# Designing a nanobody against tRNA 2-thiouridine synthesizing protein B

The target is tRNA 2-thiouridine synthesizing protein B from Pseudoalteromonas xiamenensis.

Target sequence: MMNTLYIFTSAELKSHQLAMLTENDSVLLTQDASYCVSRFVDLKGDKYLLDSCAQARDVKAPAPFKMVTDEEFVALVLSHKTNITW

Starting nanobody, numbered sequentially along the chain: QVQLQESGGGLVQAGDSLRLSCAASGRTSSLSIMGWFRQAPGKEREFVAGINLRSGITHYADFVKGRFTISRDNVKNTVYLQMNSLKPEDTAVYYCAATEMRRIRGGSRFTTYWGQGTQVTVSS

Modelled complex:
């Protein structure tokens, strides 16, 4: 079971938020955080981009990001021990 | 292949309770998540409640406000939605959904199966 799902909603990223990521954590980019995919490419953890937010912003997901639907977002929430929205 | 069969819908009065059931059949051992969505006429389908079949962790939409409870019976491959204090606004078709999650390189792959829905109608 994965430990923490970090849900980012804005482009204002703090370095301690990025430094806390481990291989057992996941990142989901939503809203304006969709513009920040490049900041996460080389960080630890599984990386997801909410499809509706990416489409609205004309953002394309680079490897290693995976696109997720709203239903798959619910599945991510339920598959982690903890989730934190920033 | 997974098939989902909902039951328990019907016509009730405001304030009443109903219990919905969703039985999964087929290749159910790969399912990780089961839950409920609903769709009222002229509205988009919305999440109601979900449960992780292994951990038992649950999540509810904000509008539920403690009125609904999701539970599971892993022996029967069935999830239940206990709906209490029903309001006319809860009138909708309720759909069961089940999700496989598979870990692959750098993340997870998802497959979602849907039931055909069960009508819940709450009159004032």
């Amino acid at each position: 079971m994965m430990n923490t799902l970090y849900i980012f909603t804005s482009a204002e990223l703090k370095s301690h938020q990025l430094a806390m990521l481990t291989e057992n954590d996941s990142v989901l980019l939503t809203q304006d955080a969709s513009y920040c995919v490049s900041r996460f490419v080389d960080l630890k953890g599984d990386k997801y981009l909410l499809d509706s937010c990416a489409q609205a912003r004309d953002v394309k997901a680079p490897a290693p990001f995976k696109m997720v639907t709203d239903e798959e977002f619910v599945a991510l929430v339920l598959s982690h021990k903890t989730n934190i929205t920033w | 292949q997974v098939q989902l069969q909902e039951s328990g819908g019907g016509l009730v009065q405001a304030g009443d309770s109903l219990r919905l059931s969703c039985a999964a059949s087929g290749r159910t051992s790969s399912l990780s998540i089961m839950g409920w969505f609903r769709q009222a006429p002229g509205k988009e389908r919305e999440f109601v409640a979900g449960i992780n079949l292994r951990s038992g962790i649950t999540h509810y939409a904000d509008f539920v406000k403690g009125r609904f409870t999701i539970s599971r019976d892993n022996v029967k491959n069935t999830v239940y939605l206990q709906m209490n204090s029903l309001k006319p606004e809860d009138t909708a078709v309720y759909y069961c959904a089940a999700t496989e999650m598979r870990r692959i390189r750098g993340g997870s792959r998802f497959t979602t199966y849907w039931g055909q829905g069960t009508q819940v109608t709450v009159s004032s």

Every structure and every change in binding described here is a computer prediction, with no laboratory measurement behind it.

## The three CDR loops

The starting design is the first baseline. Its Ile33, in CDR1, packs against target Ala75 and Leu78, while its Gly50 grazes target Leu78 and its Arg105 grazes target Lys66. What do I33L, G50R and R105Y together do to predicted affinity?

They lower it, and the baseline stays. The variant has no reliable pose in which to read new contacts. A long arginine may be hard to fit where glycine sat, but any of the mutations could be responsible.

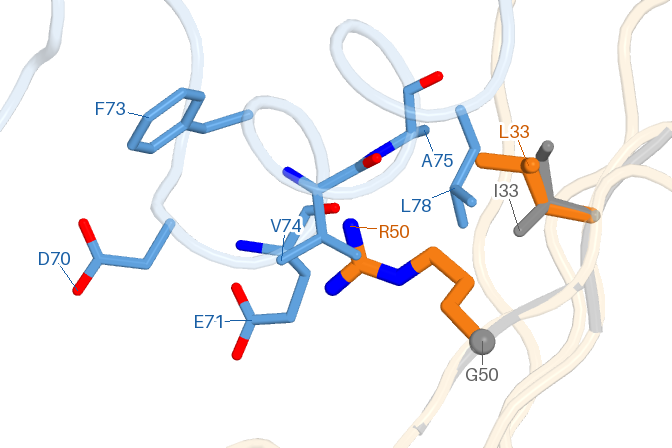
I33L and G50R are overlaid on the baseline pose near target Val74, Ala75 and Leu78, with old side chains gray, new ones orange and target residues blue. Each close-up shows one of several predicted models, with close polar atoms joined by dashes; the description keeps to bonds found in a majority of the models.

Binder Arg109, in CDR3, has no lasting contact with the target. Does reversing its charge with R109E strengthen the modelled hold?

Yes, predicted binding is stronger, and Glu109 joins the baseline. The glutamate makes no lasting contact either, so contacts do not explain the gain. Taking positive charge out of an arginine-rich loop might change its shape or its electrostatics.

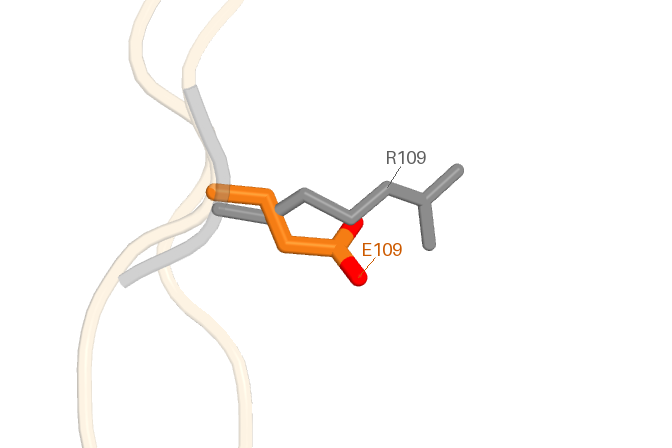
R109E is shown with no target residue close enough to draw.

In the binder, CDR2's Ile57 rests against target Met1. In CDR3, Glu100 has no regular partner, and Gly107 brushes target Asp46, Tyr48 and Lys66. How does a variant with I57R, E100R and G107A stack up against the baseline?

It comes out ahead in predicted binding, and all three mutations carry forward. Binder Arg57 hydrogen-bonds to the backbone of target Val77 and His80, at the end of a helix, where exposed carbonyl oxygens often welcome a positive donor. The binder's Arg100 still has no partner, and its Ala107 only brushes target Asp46 and Tyr48. Elsewhere, binder Ser108 adds a hydrogen bond to target Tyr48, binder Phe110 reaches target Lys66, and binder Thr112 meets target Glu71. Arg57 is a tempting explanation, though the credit belongs to the set.

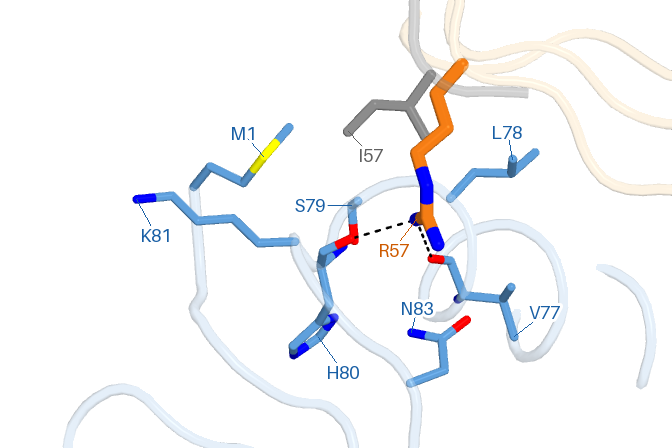
I57R is shown beside target Met1, Val77, Leu78 and His80.

## CDR2 at the helix end, and the flanks of CDR3

Binder Arg57 now bonds to the backbone of target Val77 and His80, and binder Thr112 lies against target Glu71. Is R57Y with T112D a predicted upgrade?

No, it is a large downgrade in modelled binding, and no dependable pose emerges. Tyrosine lacks arginine's charge and its several hydrogen-bond donors, while aspartate would put a negative charge beside target Glu71. Either could plausibly do harm.

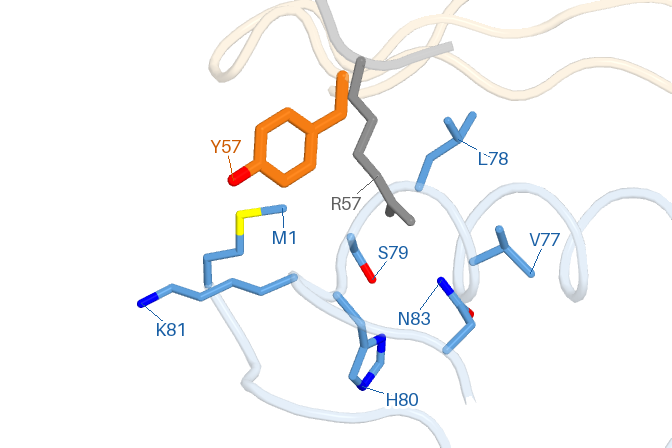
R57Y is shown near target Val77, Leu78 and His80.

Binder Ser108 hydrogen-bonds to target Tyr48, partly through backbone. Does S108D, paired with R57T at the binder's contact with the helix end, favor binding or disfavor it?

The pair strongly disfavors it in the prediction. Binder Thr57 only skims target Leu78, and the backbone bonds are gone. Binder Asp108 still bonds to target Tyr48 and packs against it, but sits near the like charge of target Asp46. Binder Arg103 also loses its packing on target Met2. Lost bonds and charge repulsion probably both contribute.

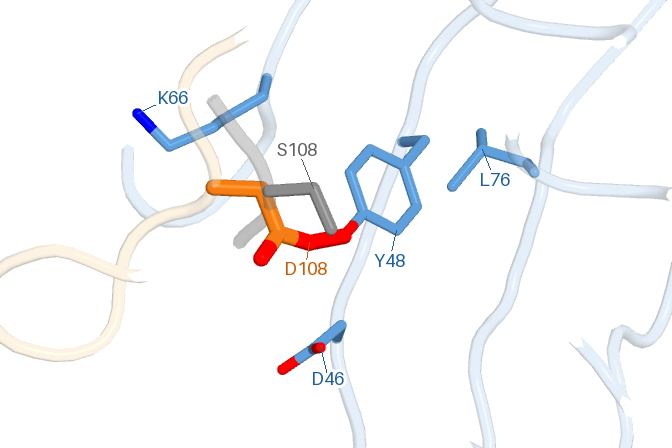
S108D is shown among target Asp46, Tyr48, Lys66 and Leu76.

Binder Thr58, in CDR2, makes only glancing contact with target Leu78. Is T58V worth pursuing?

Not for binding, which is predicted to stay about the same, so the baseline keeps threonine. Valine has a similar shape and makes the same glancing contact, suggesting that the hydroxyl does little here.

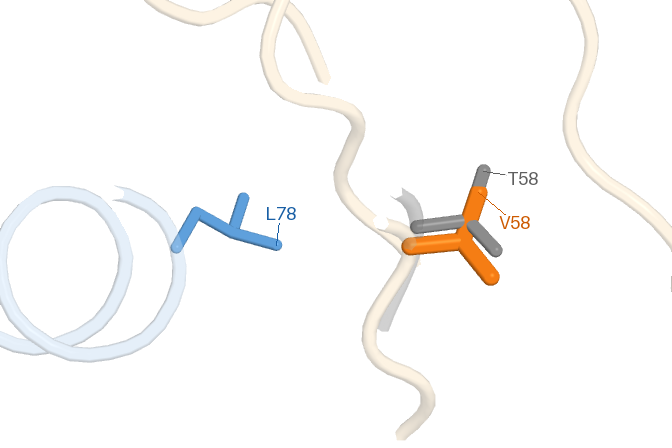
T58V is shown next to target Leu78.

## CDR3 against the helix and strands

Binder Phe110 nestles among target Lys66, Val68, Glu72, Ala75 and Leu76, where a strand meets a helix. What does F110Y do to expected affinity?

It lowers it sharply, leaving no trustworthy pose. Tyrosine adds only a hydroxyl, so the likely reading is that this largely nonpolar site lacks the room or a bonding partner for that group.

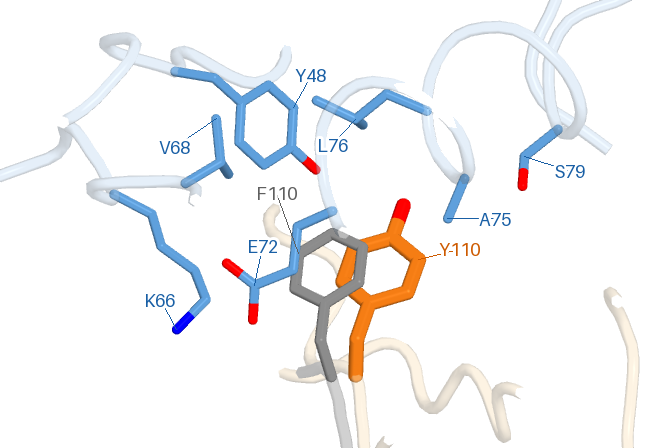
F110Y is shown among target Lys66, Val68, Glu72, Ala75 and Leu76.

Binder Ile33 covers target Ala75 and Leu78. Binder Gly106 lightly touches target Asp46, and binder Ala107 lightly touches both that residue and target Tyr48. Do I33D, G106F and A107D strengthen the hold?

No, predicted binding gets much weaker, and the model cannot place the binder with confidence. One aspartate would face a hydrophobic patch and the other an acidic residue, while phenylalanine could crowd or stiffen the loop. The trial cannot separate these possibilities.

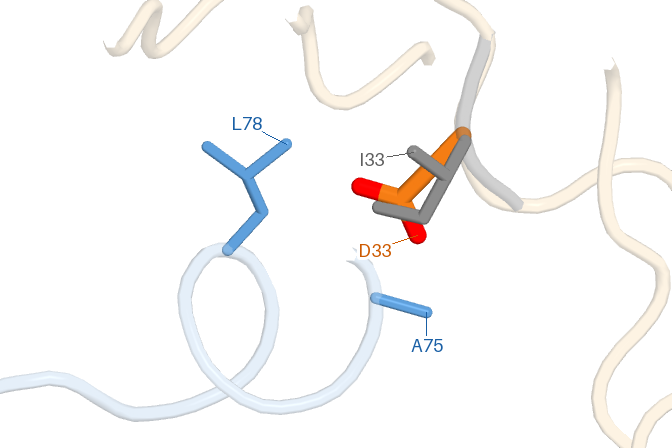
I33D is overlaid on the baseline pose beside target Ala75 and Leu78.

Binder Arg103 forms a salt bridge with target Asp46 and leans on target Met2. How does R103L compare with the baseline?

It falls far behind in predicted binding, with no settled pose. Leucine could offer nonpolar packing but cannot pair with an aspartate. Since this mutation comes alone, it points to the positive charge as the important feature.

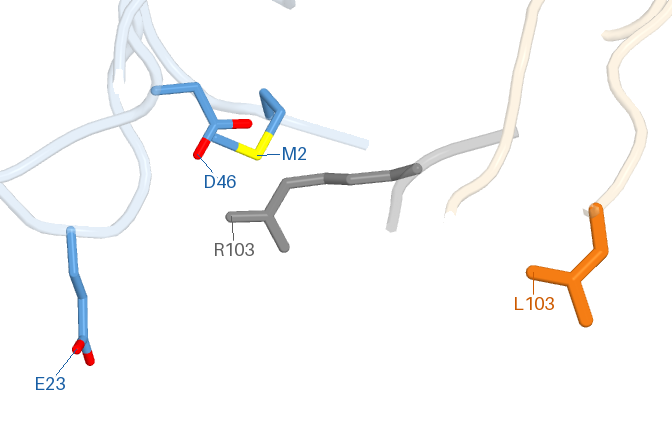
R103L is overlaid on the baseline pose near target Met2, Glu23 and Asp46.

Binder Gly50 and Thr58 both sit at the fringe of target Leu78, and binder Glu109 has no persistent contact. Is the combination of G50V, T58F and E109Q an upgrade?

No, the prediction makes it a downgrade. The binder adopts a different pose, with its Val50 against target Glu71 and neither its Phe58 nor its Gln109 in regular contact. Extra bulk in CDR2 may disturb the original fit, though the lost charge at binder position 109 could matter too.

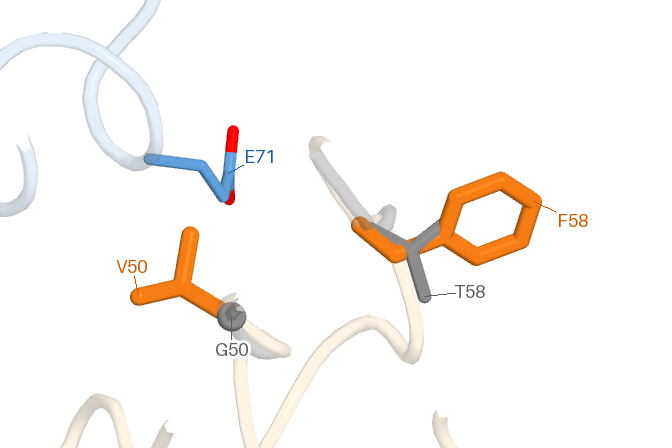
G50V and T58F are shown with target Glu71, the old binder overlaid on the new pose.

The binder's Thr58 skims target Leu78, its Arg103 pairs with target Asp46, and its Phe110 fills the site around target Val68 and Leu76. Do T58V, R103V and F110M favor binding?

They heavily disfavor it in the model, which finds no convincing pose. T58V was neutral alone, so suspicion falls on the other two. Valine cannot make the salt bridge, and flexible methionine may be a poor substitute for a flat ring.

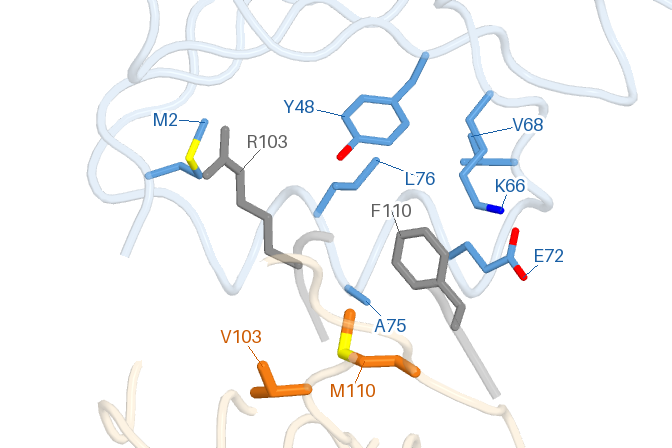
F110M and R103V are overlaid on the baseline pose near target Met2, Lys66, Val68 and Leu76.

Binder Arg57 holds the backbone of target Val77 and His80, while binder Gly106 just reaches target Asp46. Is R57P with G106N worth pursuing?

No, it is predicted to bind far worse, and the pose shifts. Binder Pro57 merely grazes target Leu78, and binder Asn106 has the same faint contact as the glycine. Proline cannot donate hydrogen bonds, which may explain the loss. Each replacement of Arg57 has fared badly, although always alongside another mutation.

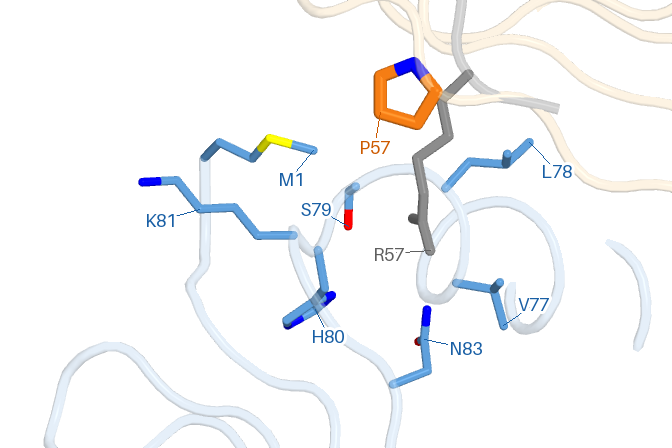
R57P is shown near target Val77, Leu78 and His80.

Return to binder Phe110, which spans target Lys66, Val68, Glu72, Ala75 and Leu76. What does F110L do to computed affinity?

It lowers it greatly. Binder Leu110 retains only the packing against target Glu72. Being hydrophobic is apparently not enough, and the breadth of the phenyl ring seems necessary to bridge strand and helix.

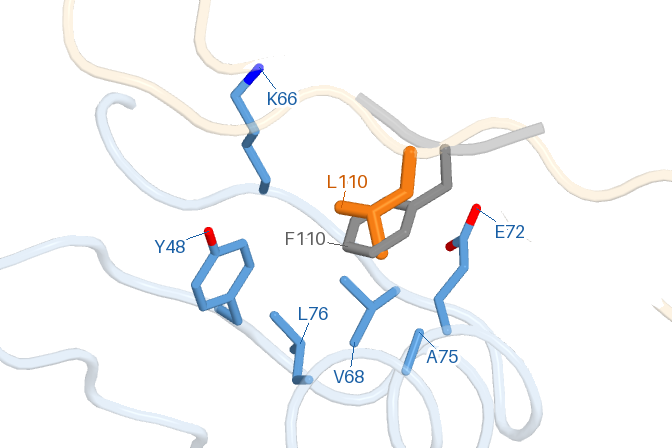
F110L is shown among target Lys66, Val68, Glu72, Ala75 and Leu76.

Binder Met101 lies along target Ala75, Leu76 and Ser79, sharing that helix with binder Phe110, while binder Arg103 pairs with target Asp46. Do M101Y, R103I and F110H tighten the hold?

No, expected binding is far weaker, and the pose is uncertain. Isoleucine removes the charge, and histidine offers a smaller, more polar ring. Earlier single mutations showed both positions to be sensitive, so little can be learned about M101Y itself.

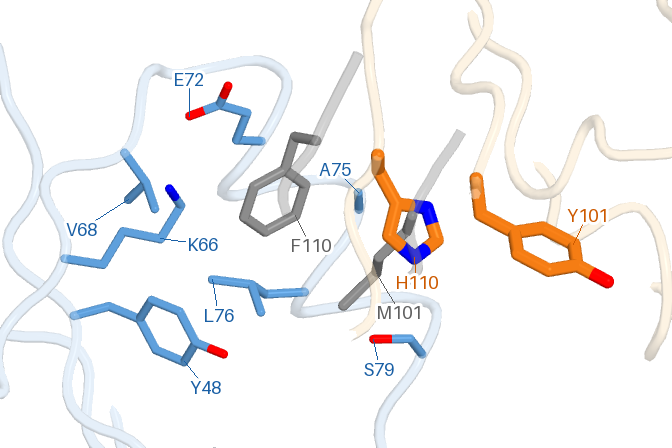
F110H and M101Y are overlaid on the baseline pose near target Val68, Ala75, Leu76 and Ser79.

## The contacts around target Leu78, Asp46 and Tyr48

Binder Asn52, in CDR2, hydrogen-bonds to the backbone of target Leu78, and binder Ser108 bonds to target Tyr48. Where does a variant with N52F and S108G stand against the baseline?

It stands far behind in modelled binding, without a credible pose. Phenylalanine replaces a small hydrogen-bonding group with a bulky ring, and glycine may loosen CDR3. Their separate effects are unknown.

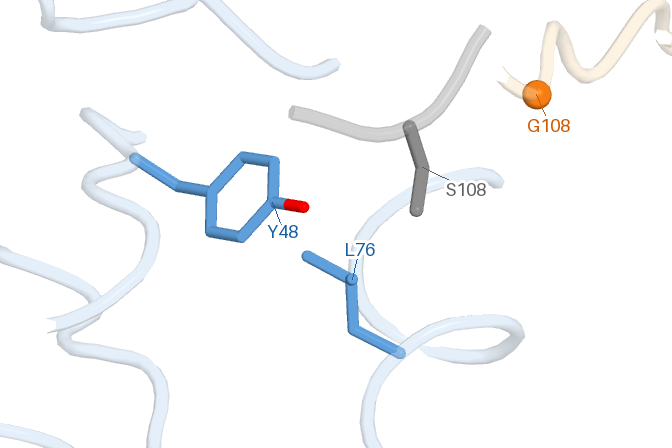
S108G is overlaid on the baseline pose near target Tyr48 and Leu76.

Now consider binder Asn52 alone, with its bond to the backbone of target Leu78. Is N52W an upgrade?

No, it is a steep predicted downgrade, again with no reliable placement. Tryptophan is probably too large to sit this close to the target's backbone and preserve the bond. The same explanation would fit phenylalanine here.

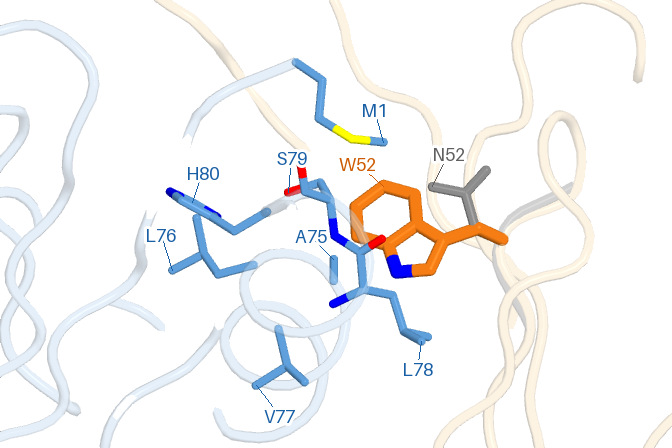
N52W is overlaid on the baseline pose near target Val77, Leu78 and Ser79.

Binder Arg103 touches target Met2 as well as forming its salt bridge with target Asp46. Does R103K favor binding or disfavor it?

Neither, it seems: predicted binding is about level, and the baseline keeps arginine. Binder Lys103 preserves the salt bridge without the Met2 contact, while binder Ala107 and Phe110 gain packing against target Tyr48. Set beside the leucine result, this suggests that charge matters more than the exact side chain.

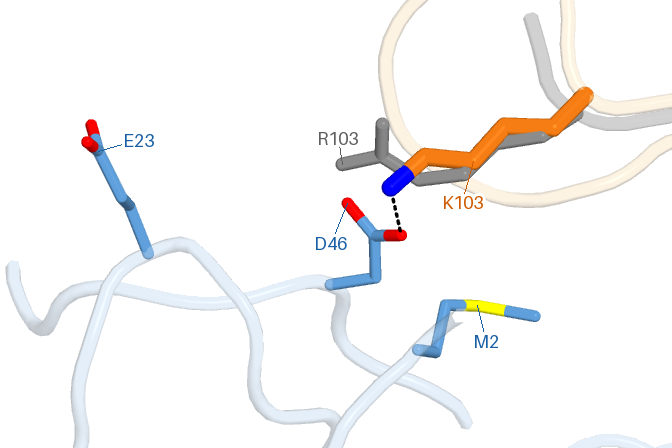
R103K is shown near target Met2, Glu23 and Asp46.

Binder Ser32, in CDR1, has no consistent target contact, and binder Ser108 hydrogen-bonds to target Tyr48. Is S32D with S108L worth pursuing?

Yes, it is predicted to bind better, and it becomes the baseline. Binder Leu108 gives up the Tyr48 bonds and packs against target Met2, which binder Arg103 no longer touches. Binder Asp32 makes no consistent contact. Nonpolar packing may more than repay the lost bonds, although an indirect effect of S32D cannot be excluded.

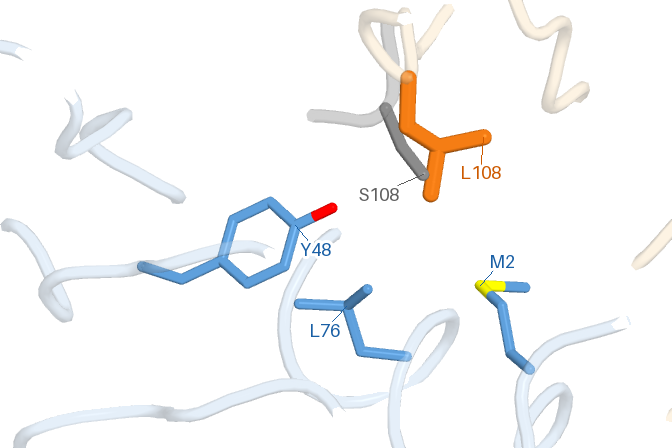
S108L is shown among target Met2, Tyr48 and Leu76.

## The whole interface

That variant is the best design overall, carrying S32D, I57R, E100R, G107A, S108L and R109E. It is predicted to bind far better than the start, with moderate confidence in the modelled interface.

Final sequence: QVQLQESGGGLVQAGDSLRLSCAASGRTSSLDIMGWFRQAPGKEREFVAGINLRSGRTHYADFVKGRFTISRDNVKNTVYLQMNSLKPEDTAVYYCAATRMRRIRGALEFTTYWGQGTQVTVSS

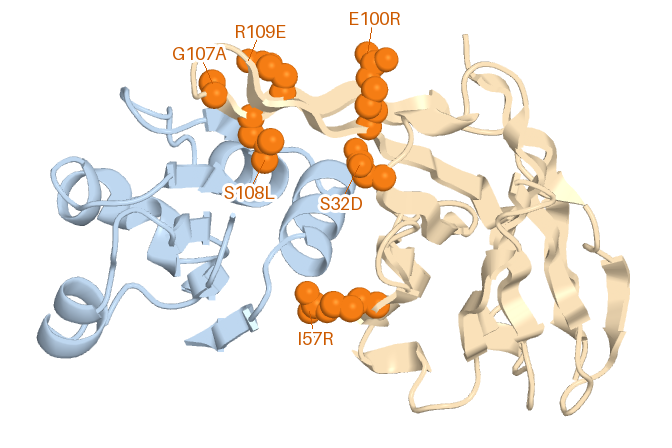
The final complex shows the target in pale blue and the binder in pale orange, with side chains that differ from the start as orange spheres.

The predictions favor a binder that covers the target helix from Asp70 to Ser79 and anchors beside it. The clearest preferences, each backed by single mutations, are for binder Phe110 between strand and helix, a positive side chain at binder position 103 facing target Asp46, and compact Asn52 at the backbone of target Leu78. Glutamate also beats arginine at binder position 109, and in the final model it forms a salt bridge with target Lys66.

Binder Arg57, now bonded to the backbone of target His80, and binder Leu108, against target Met2, look favorable but were only tested with other mutations. The binder's Ile33, Phe47, His59 and Met101 supply packing along the helix, and its framework residues Phe37, Arg45 and Trp114 surround target Glu71, with Arg45 making a salt bridge. These are sensible to preserve, though none was tested alone.

The predictions argue against replacing binder Phe110, even with tyrosine or leucine, against neutralizing binder position 103, and against large rings at binder position 52. More tentatively, they discourage bulk at binder position 50 and negative charges facing target Asp46, Glu71 or the hydrophobic patch at Ala75 and Leu78.